Refining a nanobody against a bacterial ribonuclease P protein

This site asks a binder to cover greasy leucine, isoleucine and phenylalanine side chains while accommodating the polar and charged groups around them. Burying hydrocarbon is favorable, but burying a polar group without a hydrogen-bonding partner carries a cost. The target is the protein component of bacterial ribonuclease P.

Target sequence: MNLSKKHNLKTINRKDEIKKILESGKRIYTKYGPIFLYSSNEDKIKKTAILIKKSIGSAVKRNYIKRIFRNLIVNFIINSKSYNRVIFIYNHKNKTGFKELYEELKILNNF

Starting nanobody: DVQLQASGGGSVQAGGSLRLSCVASQNIDRIFQMGWYRQVPGSQRERVALIFPDSPKYAGSVEGRFTISRDNAKNSIYLQMNNLKPEDSAVYYCRALLGGDYWGQGTQVTVSS

The predicted pose of the binder on its target:
């Protein structure tokens, strides 16, 4: 979906929930880092999180990465029948500059 | 890196059906997103159908007529195309995303009126 999602999903922000999902969720590996899928029985709410260490780069770079991958996982989770929690961990060590990274990740946003 | 092989195109009359296949060189249960795109000469490739681990998404123009599916045992995704129309004529491409942007070679679909 090219358009921003009008109905924002909630964020996973409790440390105990994040830990449980990372320990028990289905892990899918990507070039940029793992995605964890989980079905919580606490509620029916769709929740997402993007985790990026400060060592990845500047706040501007990290925020751009979060926006791109949040759009990606939101497009997945909205229609998922099996999962209501998604965590993406971005840990890709990219030697290129921010401009080149921006162009590479722009392709991912073009749905 | 992922190699993708698309097949199943051909010629049919309007109202007919075709099933496209795309075989991946690696285990697709580890690929977060795959899909089908199509292109007519002189136009950009357009999204037709996507498949995530447990859910599909369709372009509005094909919803109700096309069905995307996956078979992890065969490392394949499929596009079942029913009630085909002349405007569905295009080269169809399969795509895997996340790990780079990987495309298969196209397969031609031609629908005669």
């Amino acid at each position: 979906m090219n358009l921003s999602k009008k109905h924002n999903l909630k964020t996973i922000n409790r440390k105990d929930e994040i830990k449980k999902i990372l320990e028990s969720g289905k892990r899918i590996y990507t070039k940029y880092g793992p995605i964890f899928l989980y079905s919580s029985n606490e509620d029916k709410i769709k929740k997402t999180a993007i985790l990026i260490k400060k060592s990845i780069g500047s706040a501007v770079k990290r925020n751009y990465i979060k926006r791109i991958f949040r759009n990606l996982i939101v497009n997945f989770i909205i229609n998922s029948k099996s999962y209501n929690r998604v965590i993406f961990i971005y840990n890709h060590k990219n030697k290129t500059g921010f401009k080149e990274l921006y162009e590479e990740l722009k392709i991912l946003n073009n749905f | 890196d992922v190699q993708l092989q698309a097949s199943g195109g051909g010629s049919v009359q309007a109202g007919g059906s075709l099933r496209l296949s795309c075989v991946a060189s690696q285990n697709i249960d580890r690929i977060f997103q795959m899909g089908w795109y199509r292109q007519v000469p002189g136009s950009q490739r357009e999204r037709v159908a996507l498949i995530f681990p447990d859910s599909p998404k369709y372009a509005g123009s094909v919803e109700g007529r096309f069905t995307i599916s996956r078979d992890n045992a065969k490392n394949s995704i499929y596009l079942q195309m029913n009630n085909l129309k002349p405007e569905d004529s295009a080269v169809y491409y399969c795509r895997a995303l996340l790990g780079g942007d990987y495309w298969g070679q196209g397969t031609q679909v031609t629908v005669s009126s």

All structures and binding effects here are computed rather than measured. Residues are numbered sequentially along each chain, not by an antibody scheme, and every edit is in the binder.

Initially, Phe32 in the binder's first loop, CDR1, rests on the target's Ile28, Ile35, Leu72 and Phe76. CDR2 lies around target Phe76, and CDR3 reaches target Leu108. This is the first running best.

The first design changes proline 53 to valine in CDR2 and leucine 97 to tyrosine in CDR3. Predicted binding strength is higher than for the start. Val53 keeps proline's contacts with target Leu37 and Phe76. Tyr97 still covers target Leu108, but also reaches Ile107 and hydrogen-bonds to Glu104, plausibly because a ring with a polar tip suits this mixed surface. Both edits carry forward.

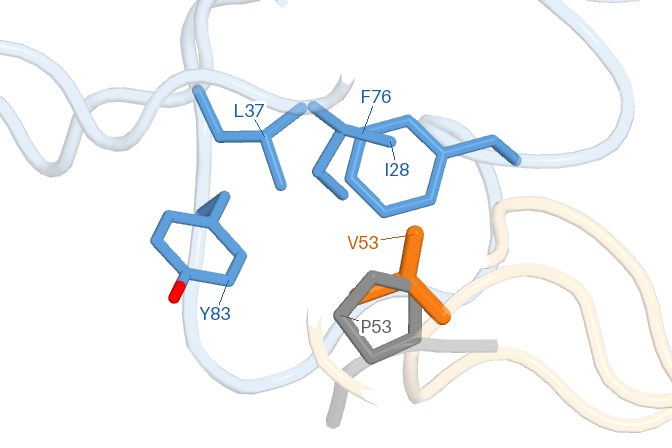
Proline 53 to valine near target Leu37 and Phe76, with the old side chain gray, the new one orange and target residues blue. Throughout, dashed lines are the polar contacts of just the one model drawn; the text follows the consensus of the predictions, so the two can differ.

Next come isoleucine 28 to valine in CDR1, phenylalanine 52 to isoleucine in CDR2 and tyrosine 97 to leucine. The computed outlook is strongly negative, with no reliable binding arrangement. Binder Ile28 has no steady contact to lose, but the edits remove both the ring against target Leu72, Asn75 and Phe76 and the hydroxyl bonded to Glu104. The running best stands.

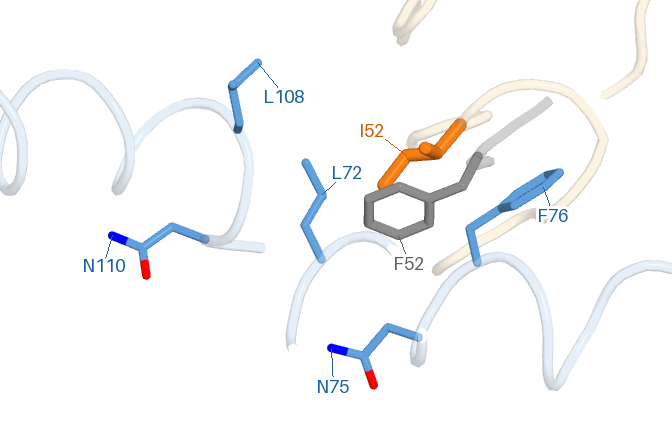
Phenylalanine 52 to isoleucine near target Leu72, Asn75 and Phe76.

When you change aspartate 54 to glycine in CDR2 and tyrosine 97 to tryptophan, predicted affinity falls steeply, and the binder's placement becomes uncertain. Asp54 hydrogen-bonds to target Ser80 and Ser82. Glycine has no side chain to do this and may loosen the loop, though its effect cannot be separated from tryptophan's. Neither edit is kept.

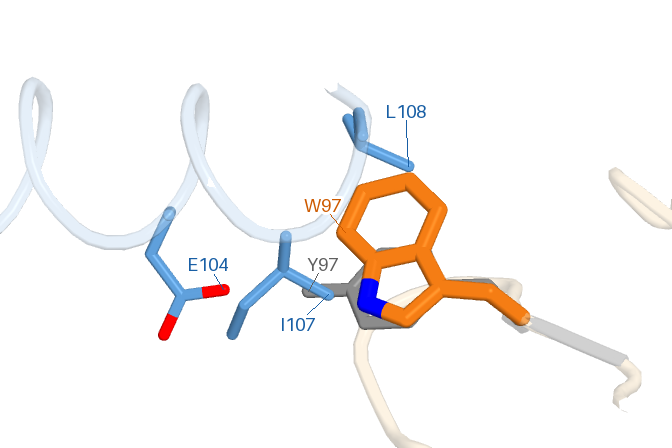
Tyrosine 97 to tryptophan, overlaid on the earlier pose, near target Glu104, Ile107 and Leu108.

The next design changes phenylalanine 52 to glutamine, serine 55 to glutamine and proline 56 to threonine in CDR2, plus glycine 99 to arginine in CDR3. Modelled binding is stronger than for the running best. Gln52 only grazes the patch that phenylalanine covered, Gln55 retains a bond to the backbone of target Phe76, and Thr56 makes no steady contact. Binder Arg99 and Arg30 now lie against target Tyr29, which may outweigh the lost packing. All four edits carry forward.

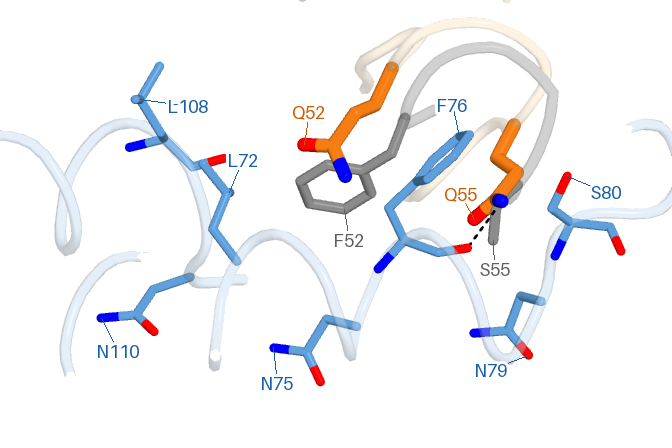
Serine 55 to glutamine and phenylalanine 52 to glutamine near target Leu72, Phe76 and Asn79.

For aspartate 29 to glutamate in CDR1 with tyrosine 97 to leucine, the predicted outlook is negative. Glu29 preserves the salt bridge to target Lys26. Leu97 keeps only target Leu108, giving up tyrosine's contacts with Thr30, Lys31 and Glu104, which seems the likelier cost. The running best stays.

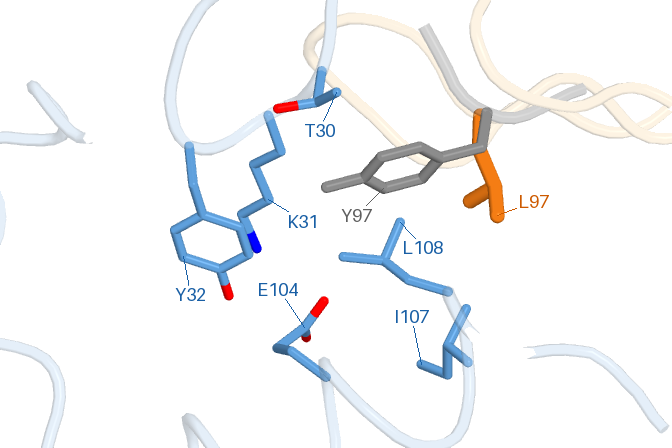
Tyrosine 97 to leucine near target Thr30, Lys31, Glu104 and Leu108.

Put in valine 53 to serine, aspartate 54 to tyrosine and tyrosine 97 to aspartate, and computed affinity drops sharply, leaving no dependable pose. In the earlier arrangement, serine would offer target Phe76 less hydrocarbon, tyrosine would replace Ser80's small partner, and aspartate would face the like charge of Glu104. The set is discarded.

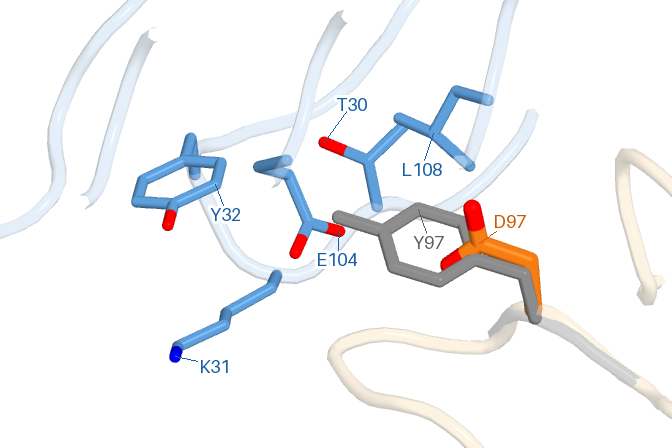
Tyrosine 97 to aspartate, overlaid on the earlier pose, near target Lys31, Glu104 and Leu108.

With arginine 30 to tyrosine in CDR1, glutamine 52 to tryptophan and aspartate 54 to methionine, predicted binding is far weaker, and the complex cannot be modelled confidently. Arg30's bond to the target's Arg27 backbone and Asp54's bond to target Ser80 are both at stake, while tryptophan may crowd the interface. None is kept.

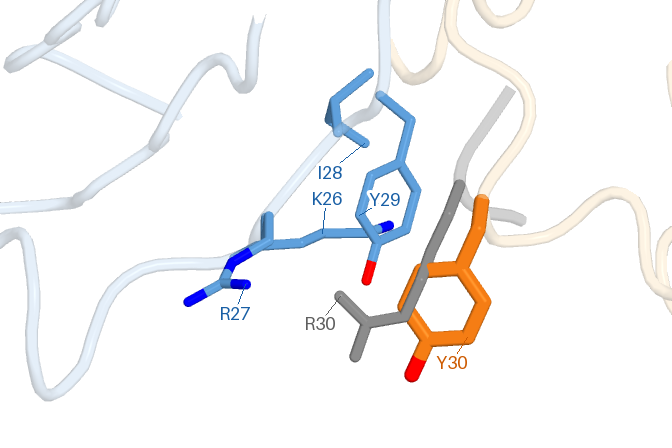
Arginine 30 to tyrosine, overlaid on the earlier pose, near target Arg27 and Tyr29.

The following design changes phenylalanine 32 to glutamine and glutamine 33 to valine in CDR1, plus aspartate 54 to threonine. Its computed outlook is very poor, with no trustworthy pose. Binder Phe32 sits among target Ile28, Ile35, Leu72 and Leu108, greasy surroundings that probably suit an amide badly. Valine also cannot repeat Gln33's side-chain bond to the target's Leu108 backbone. The running best remains.

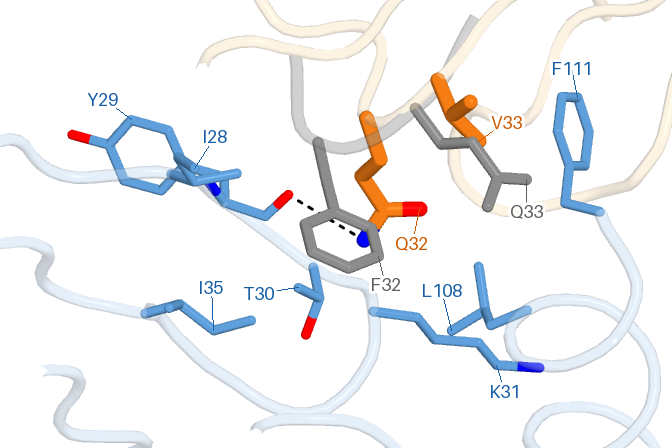
Phenylalanine 32 to glutamine and glutamine 33 to valine near target Ile28, Ile35 and Leu108.

When you introduce arginine 30 to aspartate and glutamine 33 to leucine, predicted affinity roughly holds. Asp30 still touches target Tyr29, but the hydrogen bonds from both positions disappear, while binder Asp54 gains one to the target's Ser82 backbone. The lost bonds seem dispensable here. The running best is unchanged.

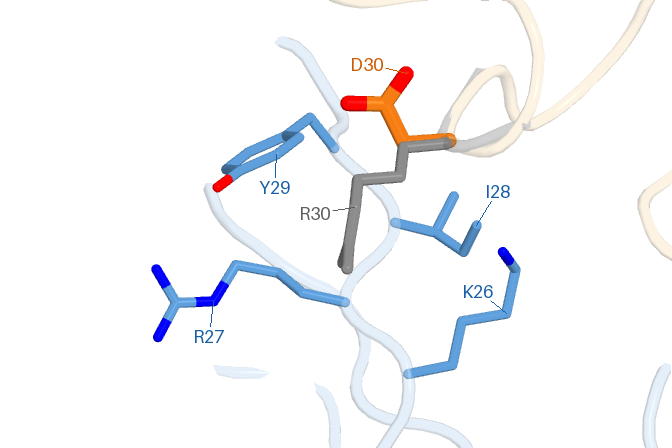
Arginine 30 to aspartate near target Arg27 and Tyr29.

For glutamine 55 to alanine with leucine 98 to threonine in CDR3, modelled binding strength exceeds that of the running best. Ala55 gives up target Phe76 but keeps Asn79. Thr98 stops packing against target Tyr29 but keeps a backbone bond with Lys31. Meanwhile binder Asp54 gains contacts with target Ser80, Ser82 and Tyr83, so smaller side chains may let the loops settle better. Both edits carry forward.

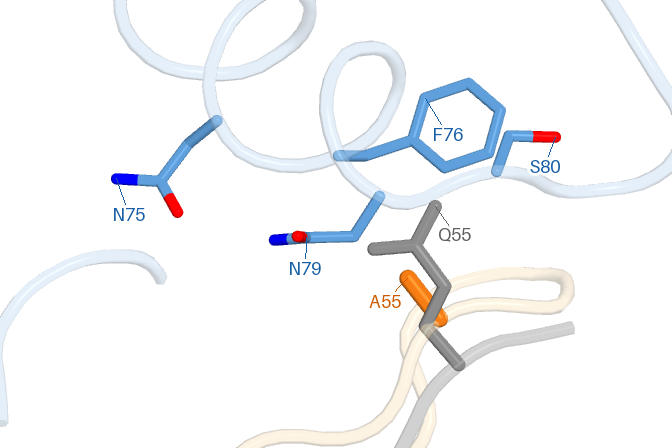
Glutamine 55 to alanine near target Phe76 and Asn79.

The predicted outlook for aspartate 54 to valine and lysine 57 to alanine, both in CDR2, is unfavorable. Val54 touches target Phe76 and Ser80 but loses aspartate's hydrogen bonds along that loop. Ala57 keeps target Phe111 but loses the bond to Asn75. The new packing apparently fails to repay these polar losses, and the pair is dropped.

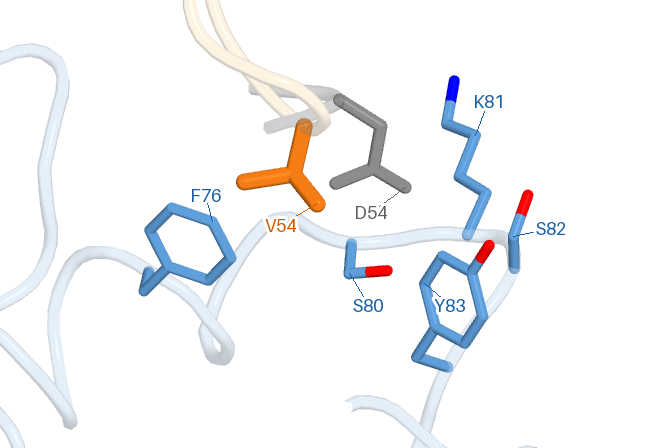
Aspartate 54 to valine near target Phe76, Ser80 and Ser82.

Combine isoleucine 31 to phenylalanine in CDR1, glutamine 52 to isoleucine, alanine 55 to serine and tyrosine 97 to leucine, and computed affinity stays about level. Phe31 brushes target Ile28 and Tyr29, Ile52 keeps target Phe76, and Ser55 grazes it. Leu97 again retreats to target Leu108 alone, and the contacts do not explain why there is no net cost. The running best stays.

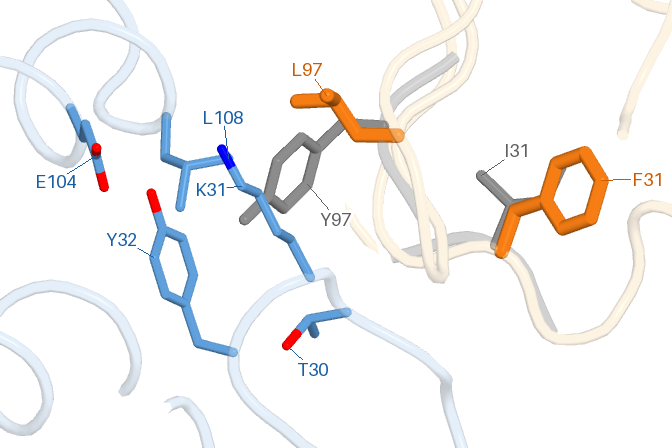
Tyrosine 97 to leucine and isoleucine 31 to phenylalanine, with target Thr30, Lys31 and Leu108.

With valine 53 to arginine and tyrosine 97 to phenylalanine, predicted binding is weaker than for the running best. Arg53 keeps valine's contacts but brings a charge to the greasy target residues Ile28, Leu37 and Phe76, and neighboring Asp54 loses its hold on target Ser80. Phe97 lacks the hydroxyl that bonds to the target's Lys31 backbone. Either edit could be responsible, and neither is kept.

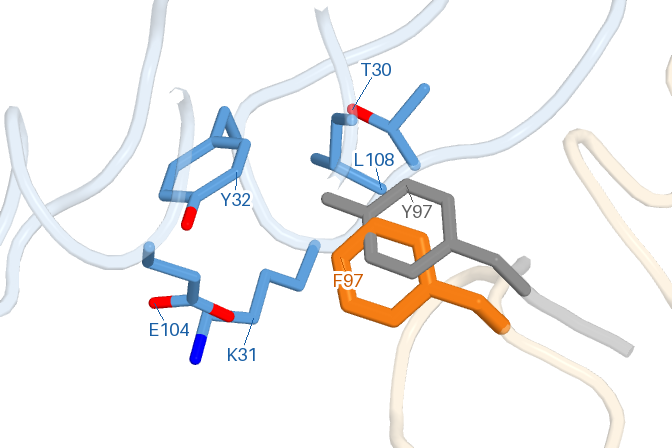
Tyrosine 97 to phenylalanine near target Lys31, Tyr32 and Leu108.

Now come phenylalanine 32 to tyrosine, alanine 55 to glutamine and tyrosine 97 to tryptophan. The computed outlook is positive. Binder Tyr32 adds target Ile28 to its contacts, and Gln55 bonds to the backbone at target Phe76 and Asn79. Trp97 spreads across target Thr30, Lys31, Tyr32, Glu104 and Leu108, hydrogen-bonding to Glu104. Together these gains apparently outweigh binder Asp54 losing target Ser80 and binder Asp101 nearing the like charge of target Glu104. All three edits carry forward.

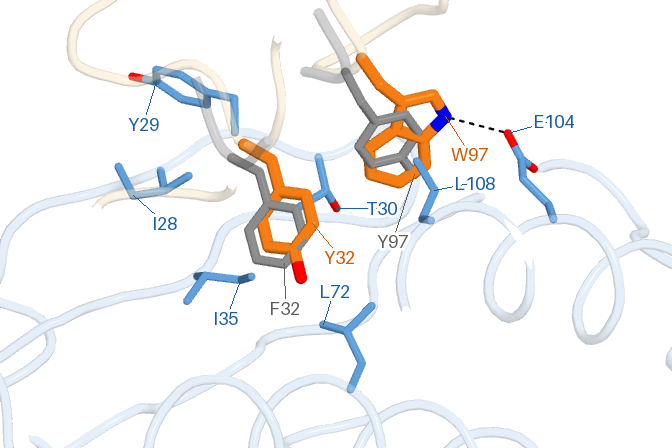
Tyrosine 97 to tryptophan and phenylalanine 32 to tyrosine near target Ile28, Leu72, Glu104 and Leu108.

When you make isoleucine 31 to leucine and threonine 98 to isoleucine, predicted affinity falls a long way. Leu31 remains peripheral. Ile98 lacks the hydroxyl that bonds to the target's Tyr29 backbone, and Trp97 stops packing against target Glu104. These modest changes only partly explain so large a drop. The running best stands.

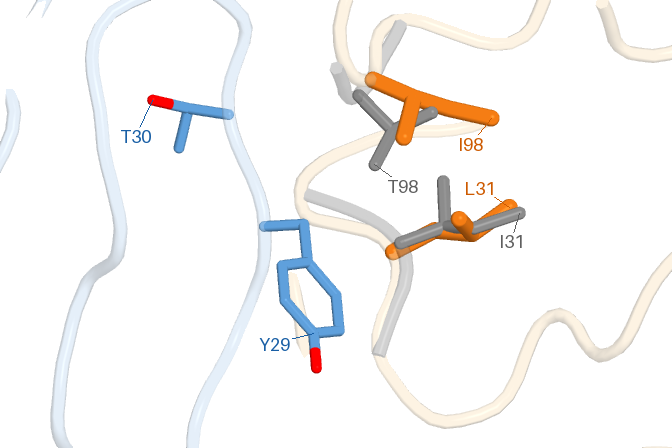
Threonine 98 to isoleucine and isoleucine 31 to leucine near target Tyr29 and Thr30.

Modelled binding strength for valine 53 to asparagine, glutamine 55 to serine, tryptophan 97 to leucine and arginine 99 to tyrosine is far lower, with no convincing pose. The edits disturb contacts with target Phe76, Asn79, Glu104 and Tyr29 at once, so no single cause can be assigned. The set is dropped.

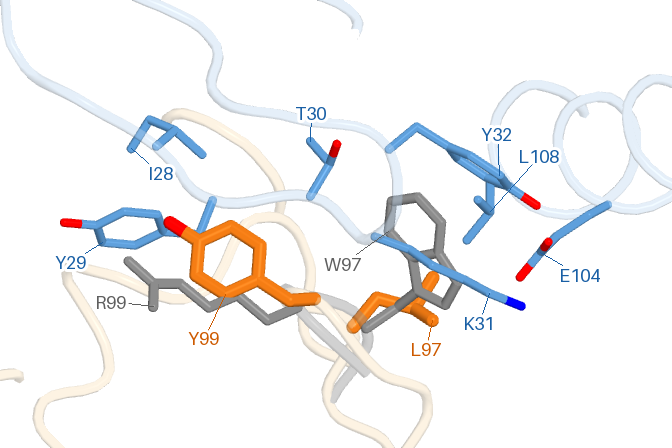
Tryptophan 97 to leucine and arginine 99 to tyrosine, overlaid on the earlier pose, near target Tyr29, Glu104 and Leu108.

For leucine 50 to isoleucine and alanine 59 to serine in CDR2, with tryptophan 97 to leucine and arginine 99 to phenylalanine, the predicted outlook is strongly negative. The binder shifts, and Ile50 and Ser59 lose target Phe111. Leu97 merely grazes target Asn71, and Phe99 grazes target Tyr64 and Arg67, suggesting that CDR3 has lost its anchorage. None is kept.

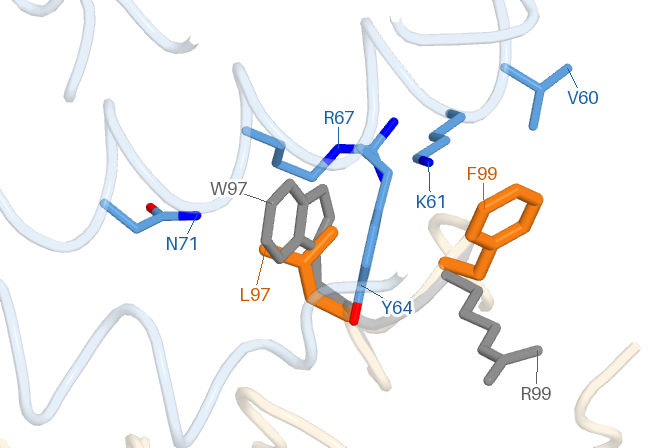
Tryptophan 97 to leucine and arginine 99 to phenylalanine, with the old binder overlaid on the new pose, near target Tyr64, Arg67 and Asn71.

Put in valine 53 to tryptophan, glutamine 55 to serine, tyrosine 58 to tryptophan in CDR2 and tryptophan 97 to phenylalanine, and computed affinity plunges, with no secure placement. Trp53 may be too bulky beside target Phe76, and Phe97 cannot hydrogen-bond to target Glu104. Ser55 shortens another bonding side chain, while Tyr58 has little contact to lose. The running best remains.

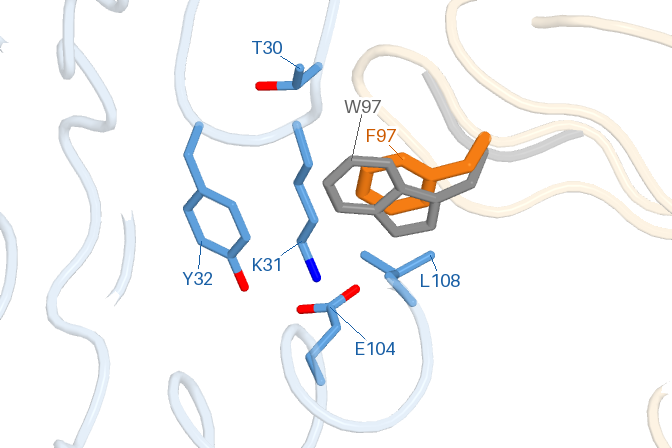
Tryptophan 97 to phenylalanine, overlaid on the earlier pose, near target Lys31, Glu104 and Leu108.

The overall best is the design that introduced binder Tyr32 and Trp97 together. It also carries Gln52, Val53, Gln55, Thr56, Thr98 and Arg99, and is predicted to bind far better than the start, with a confidently modelled interface.

Final nanobody: DVQLQASGGGSVQAGGSLRLSCVASQNIDRIYQMGWYRQVPGSQRERVALIQVDQTKYAGSVEGRFTISRDNAKNSIYLQMNNLKPEDSAVYYCRAWTRGDYWGQGTQVTVSS

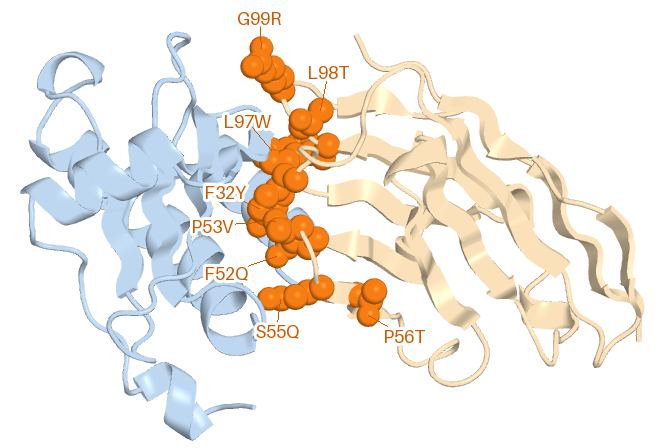
The final complex, with the target pale blue, the binder pale orange and side chains that differ from the start as orange spheres.

Because edits arrive in groups, lessons about single positions are inferences. The predictions favor aromatic side chains at binder positions 32, against target Ile28, Ile35 and Leu72, and 97, where tryptophan or tyrosine can cover target Leu108 and hydrogen-bond nearby. They favor compact valine at binder position 53 against target Phe76, glutamine or alanine at 55 by target Asn79, and threonine at 98 and arginine at 99 along target Tyr29. Binder Asp29 pairs with target Lys26, Arg30 bonds to the target strand, and Arg47, Leu50, Lys57 and Ala59 surround target Phe111.

The predictions argue against bulky or polar replacements at binder position 53, a polar non-aromatic residue at 32, and acid at 97. Leucine at 97 at best breaks even. They also favor retaining Asp54: although it has no steady contact in the final model, every design that replaces it is predicted to bind worse.